The target is a death-on-curing family toxin from a type II toxin-antitoxin system of Alphaproteobacteria. Its binding site spans several helices, a short strand and nearby loops, mixing acidic, basic and hydrophobic side chains.

Target sequence: MGKRHYRVTWPDALRGHEEALRDGAASGILNENSVRSALARPYHGYHRFIHEKAAALVHGVATNHGFADGNKRTSLYLVELLLQRSGYELVEDDMAVADTIVAVAAGDIDYEALAQWFRERVVRAEGV

The binder is a nanobody (VHH), starting from: QVQLVESGGGMVQPGGSLRLSCAASGFSFRYRDMSWVRRAPGKGPEWVSVITSKEDKTSYADSVEGRFTISRDNAKNTLYLQMNSLKPEDTALYYCARAWFDDGKLFFLYWGQGTQVTVSS

Structure prediction before any mutation:
């Protein structure tokens, strides 16, 4: 519990968006403040544990429509960056991760349910 | 920092074989679906093959099926493409990519720098 959690930055979000769109999806920022708000959300005092920060980040980015396209893929990029740089890994196969992010974006999974979902699947990375 | 580093490209005659490798670091490779994508001179990206994290499913573009085999070694964080019966039209820069399925459509989240494959007489 004493390990610092990585703070996701605006440049990270821009890089994640660029990666999410390499295959020709529409680019653009529709609402910079929405993206910046989503990036700040995990670092409020309400999100002490890594699984809470992960959930806040994914829920915020996937539901805020701050980018014209690629919000779900950007949320994935950013949460993987958060976890890996904080010394954690997500132990779940991509199909289940994809289904979960789709459900978050559709409003079928709220923050609390997503936090529990991450709690069950986020473990310390080996070799740390 | 996510890194995908391709290797194993080179020049080969038609009918020859090459094996490409992709060393992955900075992410949980063993839980991620992976793909090969190629870009021929003057052309856009073309999907080549995909393999699931559990290795239980592979898929190939029609142009390479039966000649190319995708595989992975999760213990070594390495993706492979065995290319047999190579043709001049296989000449391209070959990229390793993290695959992602979104609404039944295949996307690529991160890419390596590519390794050149040249097939000529």
């Amino acid at each position: 519990m004493g390990k610092r959690h990585y703070r996701v930055t605006w440049p990270d979000a821009l890089r994640g968006h660029e990666e999410a769109l390499r295959d020709g999806a529409a680019s653009g920022i529709l609402n910079e403040n929405s993206v910046r708000s989503a990036l700040a959300r995990p670092y409020h005092g309400y999100h002490r544990f890594i699984h809470e920060k992960a959930a806040a980040l994914v829920h915020g980015v996937a539901t805020n429509h701050g980018f014209a396209d690629g919000n779900k893929r950007t949320s994935l990029y950013l949460v993987e960056l958060l976890l890996q740089r904080s010394g954690y890994e997500l132990v779940e196969d991509d199909m289940a991760v994809a289904d979960t992010i789709v459900a978050v974006a559709a409003g079928d999974i709220d923050y609390e349910a997503l936090a529990q979902w991450f709690r069950e699947r986020v473990v310390r990375a080996e070799g740390v | 920092q996510v890194q995908l580093v391709e290797s194993g490209g080179g020049m080969v005659q038609p009918g020859g074989s090459l094996r490409l490798s992709c060393a992955a670091s900075g992410f949980s490779f063993r839980y991620r679906d992976m793909s090969w994508v190629r870009r021929a001179p003057g052309k856009g990206p073309e999907w080549v093959s995909v393999i699931t994290s559990k290795e239980d499913k592979t898929s190939y573009a029609d142009s390479v099926e039966g000649r190319f085999t995708i595989s992975r070694d999760n213990a070594k964080n390495t993706l492979y493409l065995q290319m047999n019966s190579l043709k001049p039209e296989d000449t391209a820069l070959y990229y390793c990519a993290r695959a992602w399925f979104d609404d039944g459509k295949l996307f690529f989240l991160y890419w390596g720098q590519g390794t050149q494959v040249t097939v000529s007489s």

All structures and changes in binding here come from computation, not experiment. Numbering runs sequentially along each chain instead of following an antibody scheme. Each step makes substitutions in the baseline, the best binder so far.

Q: Does F107W, in CDR3, compromise binding relative to the starting design?

A: No, it is predicted to roughly match it. Both phenylalanine and tryptophan rest against target R73, and the larger ring finds no additional partner. Binder D33 gains a contact with target D94, to no clear benefit, so the starting design remains the baseline.

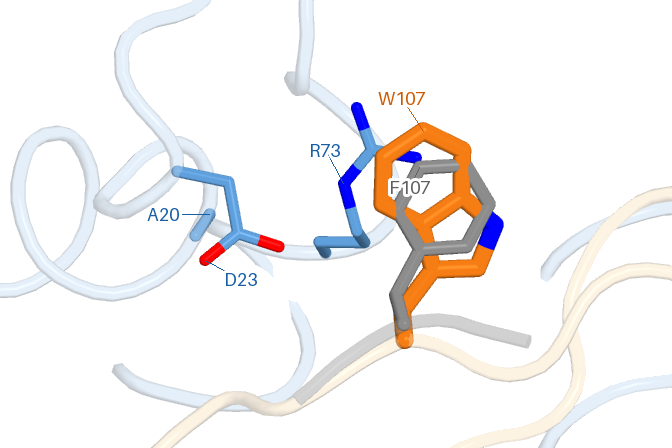
F107W, with the old side chain in gray, the new one in orange, and target A20, D23 and R73 in blue. These views use one predicted model apiece and draw its polar contacts as dashes; a bond that most other predictions lack is treated as absent in the text.

Q: Does Y110F, in CDR3, render the nanobody less effective at binding?

A: Yes, it is predicted to be far less effective. Binder Y110 lies against target Y77 and hydrogen-bonds to target E80. Phenylalanine lacks the hydroxyl for that bond, a possible cause, though the variant cannot be placed reliably enough to check.

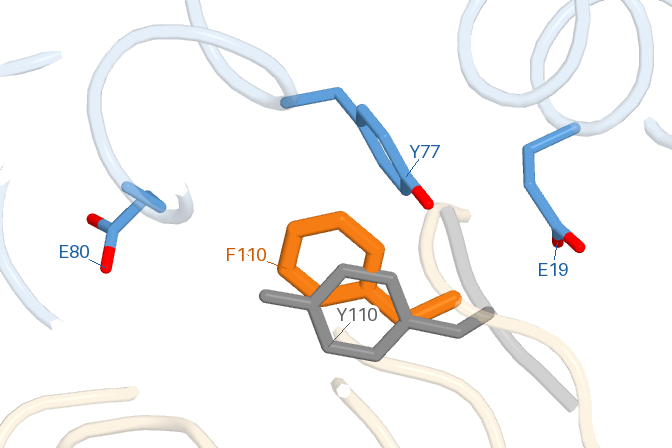
Y110F beside target E19, Y77 and E80.

Q: Is the R30L/Y31I/W100S variant a stronger or weaker binder than the baseline?

A: Weaker, by prediction. In CDR1, R30 forms a salt bridge with target E89, and Y31 covers target V91 and E92. In CDR3, W100 fills a largely hydrophobic patch that includes target L76, A98 and I101. The variant gives up a charge and both aromatic side chains, and its pose is uncertain. This step cannot apportion the cost.

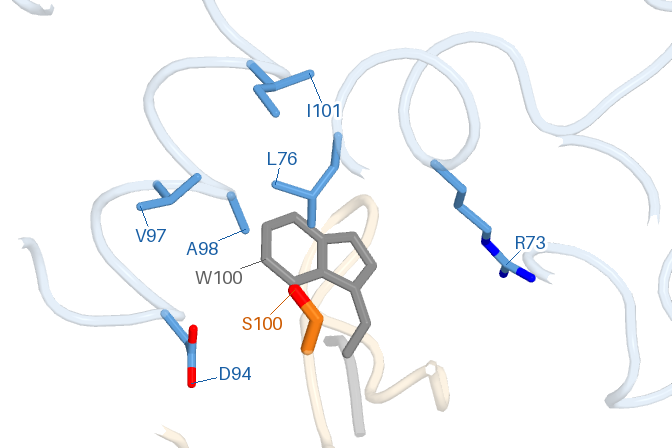
The W100S substitution among target R73, L76, A98 and I101.

Q: Does Y31S/R32S/Y110R compromise binding relative to the baseline?

A: Yes, predicted binding suffers badly. Binder R32, in CDR1, pairs with target E80 and D94 and hydrogen-bonds to the target backbone at L90 and E92. Serine has neither its reach nor its charge, and the binder's Y31 and Y110 rings disappear too. No dependable pose emerges, and any of these losses may contribute.

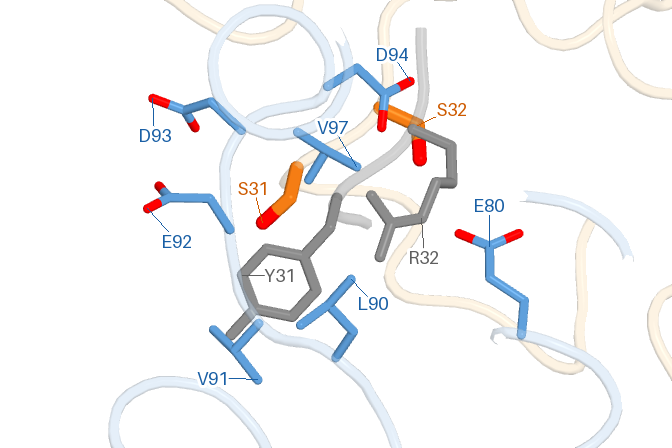
Y31S and R32S near target E80, L90, V91, E92 and D94.

Q: Does Y31R alone make the binder less effective?

A: Yes, far less effective in the prediction. Binder Y31 sets its ring against target V91 and E92 while its backbone bonds to that of target D94. Arginine might seem suited to this acidic loop, yet the variant has no clear placement. Positive charge apparently cannot stand in for the ring's packing.

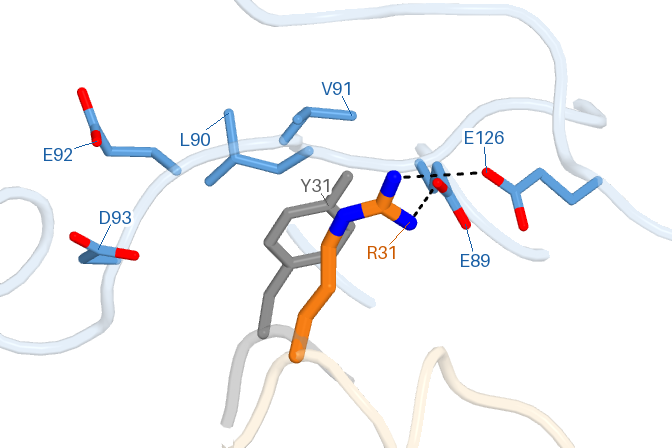
Y31R alongside the target stretch from E89 to D93.

Q: Is R98G/L106H/L109F, all in CDR3, stronger or weaker than the baseline?

A: It is computed to be much weaker. Binder R98 forms salt bridges with target E80 and D94, binder L109 touches target L76, and binder L106 has no lasting target contact. Losing the salt bridges is a plausible cause, but the substitutions come together and their new contacts are unresolved.

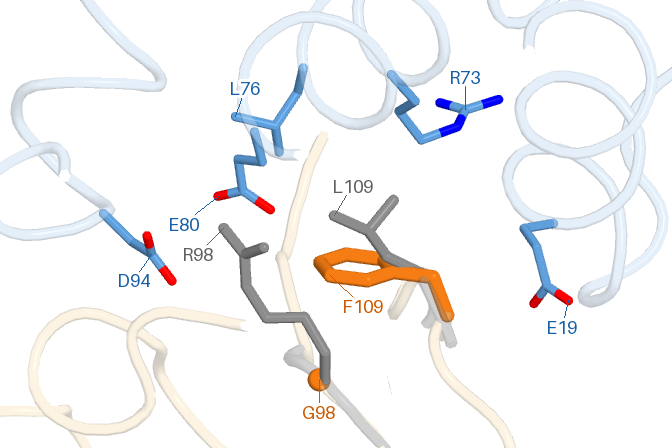
L109F and R98G, with the variant laid onto the earlier design's pose, near target R73, L76, E80 and D94.

Q: Does W100S by itself compromise binding?

A: Yes, predicted binding falls. The tryptophan spreads across target R73, L76, D94, V97, A98 and I101, a surface that small, polar serine probably cannot cover. The variant's pose is again uncertain. This substitution could account for the decline with R30L/Y31I/W100S, although that does not prove the other two harmless.

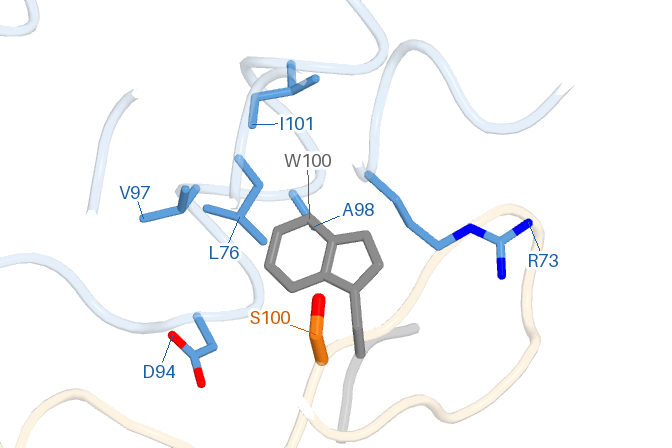
W100S with target R73, L76, D94, V97, A98 and I101.

Q: Does G26I, in CDR1, render the binder less effective?

A: No, it is predicted to be far more effective. Binder G26 only grazes target Q84, and isoleucine makes no steady target contact itself. The gain appears next door, where binder F27 now meets target E80, L83 and Q84. Replacing flexible glycine with a branched residue may shape the loop so that its neighbor reaches the helix. G26I joins the baseline.

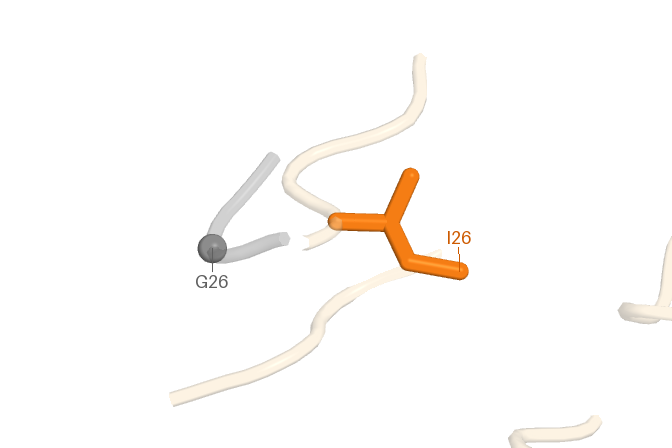
G26I, with the old binder laid onto the new pose and no target residue close enough to draw.

Q: Is the Y31G variant stronger or weaker than this baseline?

A: Much weaker, according to the prediction. Glycine could in principle keep the backbone hydrogen bond to target D94, but it has no side chain to lay against target V91 and E92, and it may loosen CDR1. The variant finds no trustworthy pose, and Y31 stays.

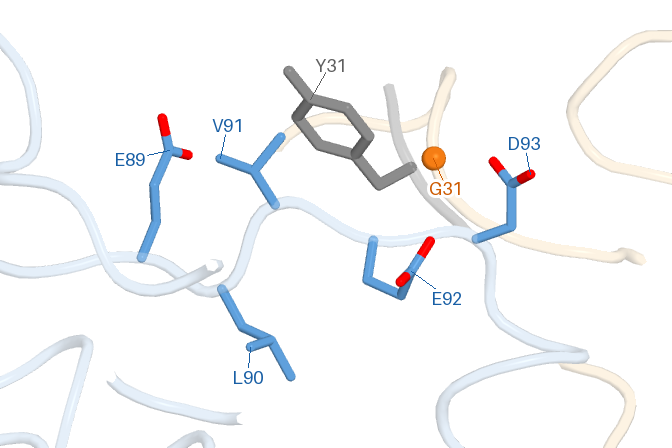
Y31G next to target V91, E92 and D93.

Q: Does Y31M/S53R/K54Y compromise binding relative to the baseline?

A: Yes, the predicted loss is large. Methionine touches target V91, E92 and D93, but the backbone bond to target D94 is gone. In CDR2, R53 loses serine's hydrogen bond to target D93, while Y54 leans on that aspartate as lysine does.

Elsewhere, binder W100 loses target D94 and V97, and binder F101 loses target M95. Gained contacts, from binder P45 to target D23 and binder Y110 to target E80, do not compensate. The fit around the acidic loop seems disturbed, though no single substitution can be blamed.

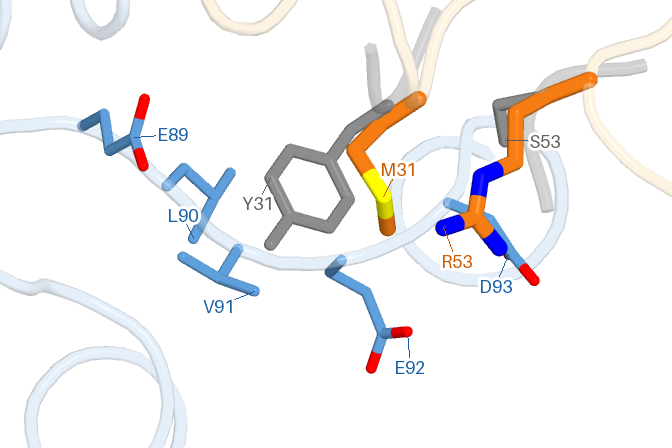
Y31M and S53R near target V91, E92 and D93.

Q: Does D33Y, in CDR1, leave the binder less effective?

A: No, the prediction is that it binds more effectively. Binder D33 holds a negative charge close to target D94. Tyrosine keeps the backbone hydrogen bond to that residue, adds a hydrogen bond to target D93, and lies across target D93, D94 and M95. Relief of repulsion and broader packing probably both help.

Other contacts shift: binder Q1 bonds to target R85, binder P45 meets target D23, binder K54 leaves target D93, and binder W100 trades target D94 and V97 for K72. D33Y is carried forward with G26I.

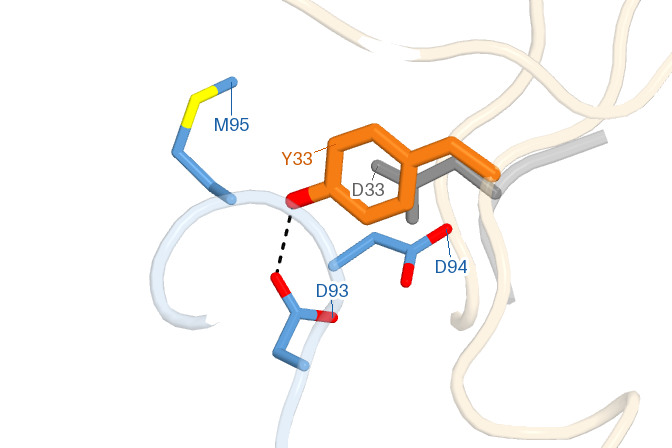
D33Y with target D93, D94 and M95.

Q: Is the S53T variant, altered in CDR2, stronger or weaker than the baseline?

A: Weaker, as modelled. Serine hydrogen-bonds to target D93, whereas threonine hardly reaches it. Both carry a hydroxyl, so the extra methyl group may keep it from pointing the right way. S53 stays.

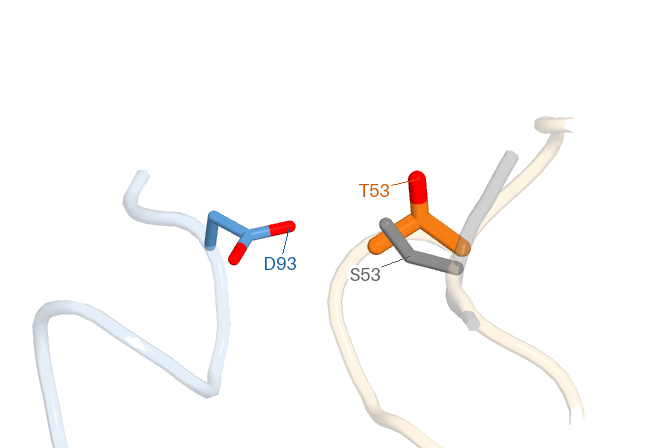
S53T beside target D93.

Q: Does Y31F compromise binding?

A: No, predicted binding is about level with the baseline. Phenylalanine preserves both the packing against target V91 and E92 and the backbone bond to target D94, although binder Q1 loses its bond to target R85. Set beside the arginine and glycine results, this suggests that the ring matters and the hydroxyl is dispensable. The baseline keeps Y31.

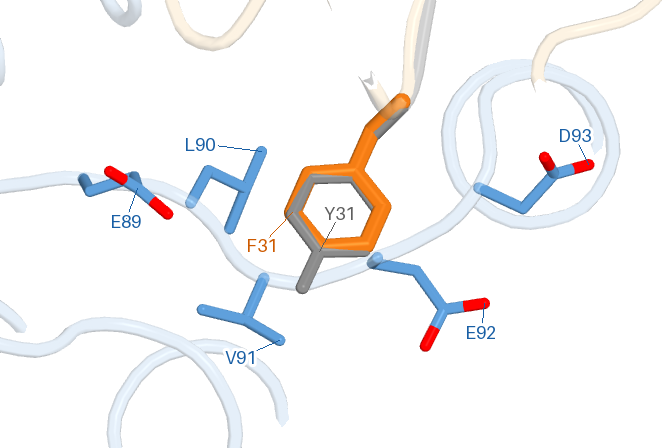
Y31F along target E89, L90, V91, E92 and D93.

Q: Does A99R, in CDR3, render the binder less effective?

A: Yes, it is expected to bind less well. Alanine and arginine both merely brush target D94, so the new charge earns no salt bridge there. Binder D103 gains one with target K72, and binder W100 shifts from target K72 to D94 and V97, while binder Q1 and P45 lose their contacts. These mixed changes do not clearly explain the decline.

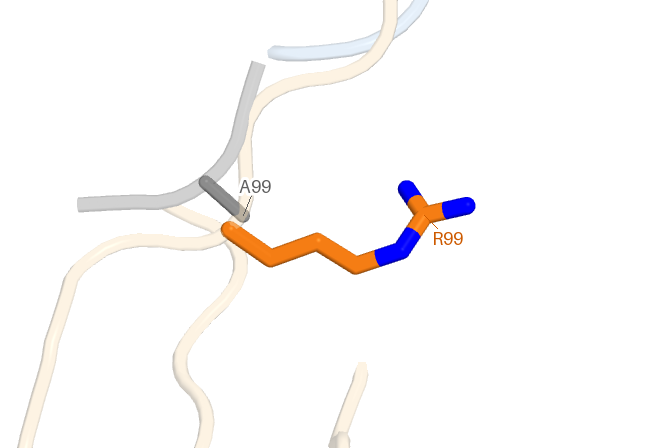
A99R, with no target residue near enough to be shown.

Q: Is the W100Y variant a stronger or weaker binder than the baseline?

A: It is predicted to be weaker. Tyrosine retains tryptophan's contacts with target R73, L76 and A98 but not K72. Binder F108 also loses a backbone hydrogen bond to target R73, while binder L109 picks up target Y77. A polar hydroxyl may be a poor match for this largely hydrophobic patch.

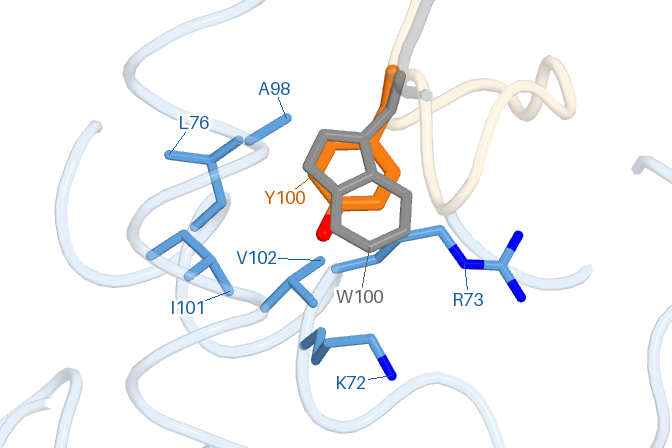
W100Y among target K72, R73, L76, A98 and I101.

Q: Does F27L/W100F/F108Y compromise binding relative to the baseline?

A: No, it is a predicted improvement. In CDR1, L27 keeps phenylalanine's contact with target Q84. In CDR3, F100 holds target R73, L76 and A98 and exchanges target K72 for I101, while Y108 keeps the backbone bond to target R73 and adds packing against target D23. Binder Y31 also reaches target D93, and binder Q1 lets go of target R85.

A wholly nonpolar ring may suit position 100 better than tyrosine or serine, but none of these substitutions is tested alone, so the credit belongs to the set. All three are kept.

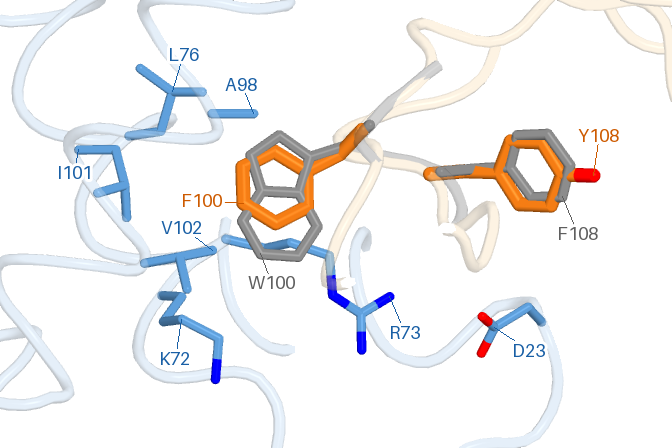
W100F and F108Y with target D23, R73, L76, A98 and I101.

The best design overall is G26I/F27L/D33Y/W100F/F108Y. It is predicted to bind far better than the starting nanobody, and its interface is modelled with confidence.

Final sequence: QVQLVESGGGMVQPGGSLRLSCAASILSFRYRYMSWVRRAPGKGPEWVSVITSKEDKTSYADSVEGRFTISRDNAKNTLYLQMNSLKPEDTALYYCARAFFDDGKLFYLYWGQGTQVTVSS

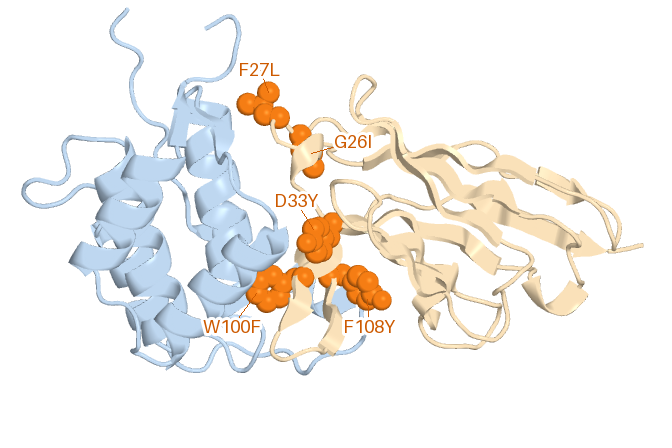
The whole final complex, with the target in pale blue, the binder in pale orange, and side chains that differ from the start as orange spheres.

The predictions favor a binder that meets the target's acidic surface with well-placed charges and rings. Binder R32 and R98 pair with target E80 and D94, and binder R30 pairs with target E89, although these arginines are only ever replaced in combinations. Along target V91 to M95, the favored binder residues are an aromatic at 31, tyrosine in place of aspartate at 33, and serine at 53. Isoleucine is strongly preferred to glycine at binder position 26, probably for its effect on the shape of CDR1.

Against the helices, the predictions favor a hydrophobic aromatic at binder position 100, covering target R73, L76, A98 and I101: tryptophan, or phenylalanine together with binder L27 and Y108. They also favor tyrosine at binder position 110, beside target Y77. Its hydrogen bond to target E80 is absent from the final model, so that bond may not be the whole reason.

They disfavor removing the ring at binder position 31, serine or tyrosine at 100, threonine at 53, and phenylalanine at 110. They also argue against adding arginine simply because the target is acidic nearby, since at both 31 and 99 it lowers predicted binding.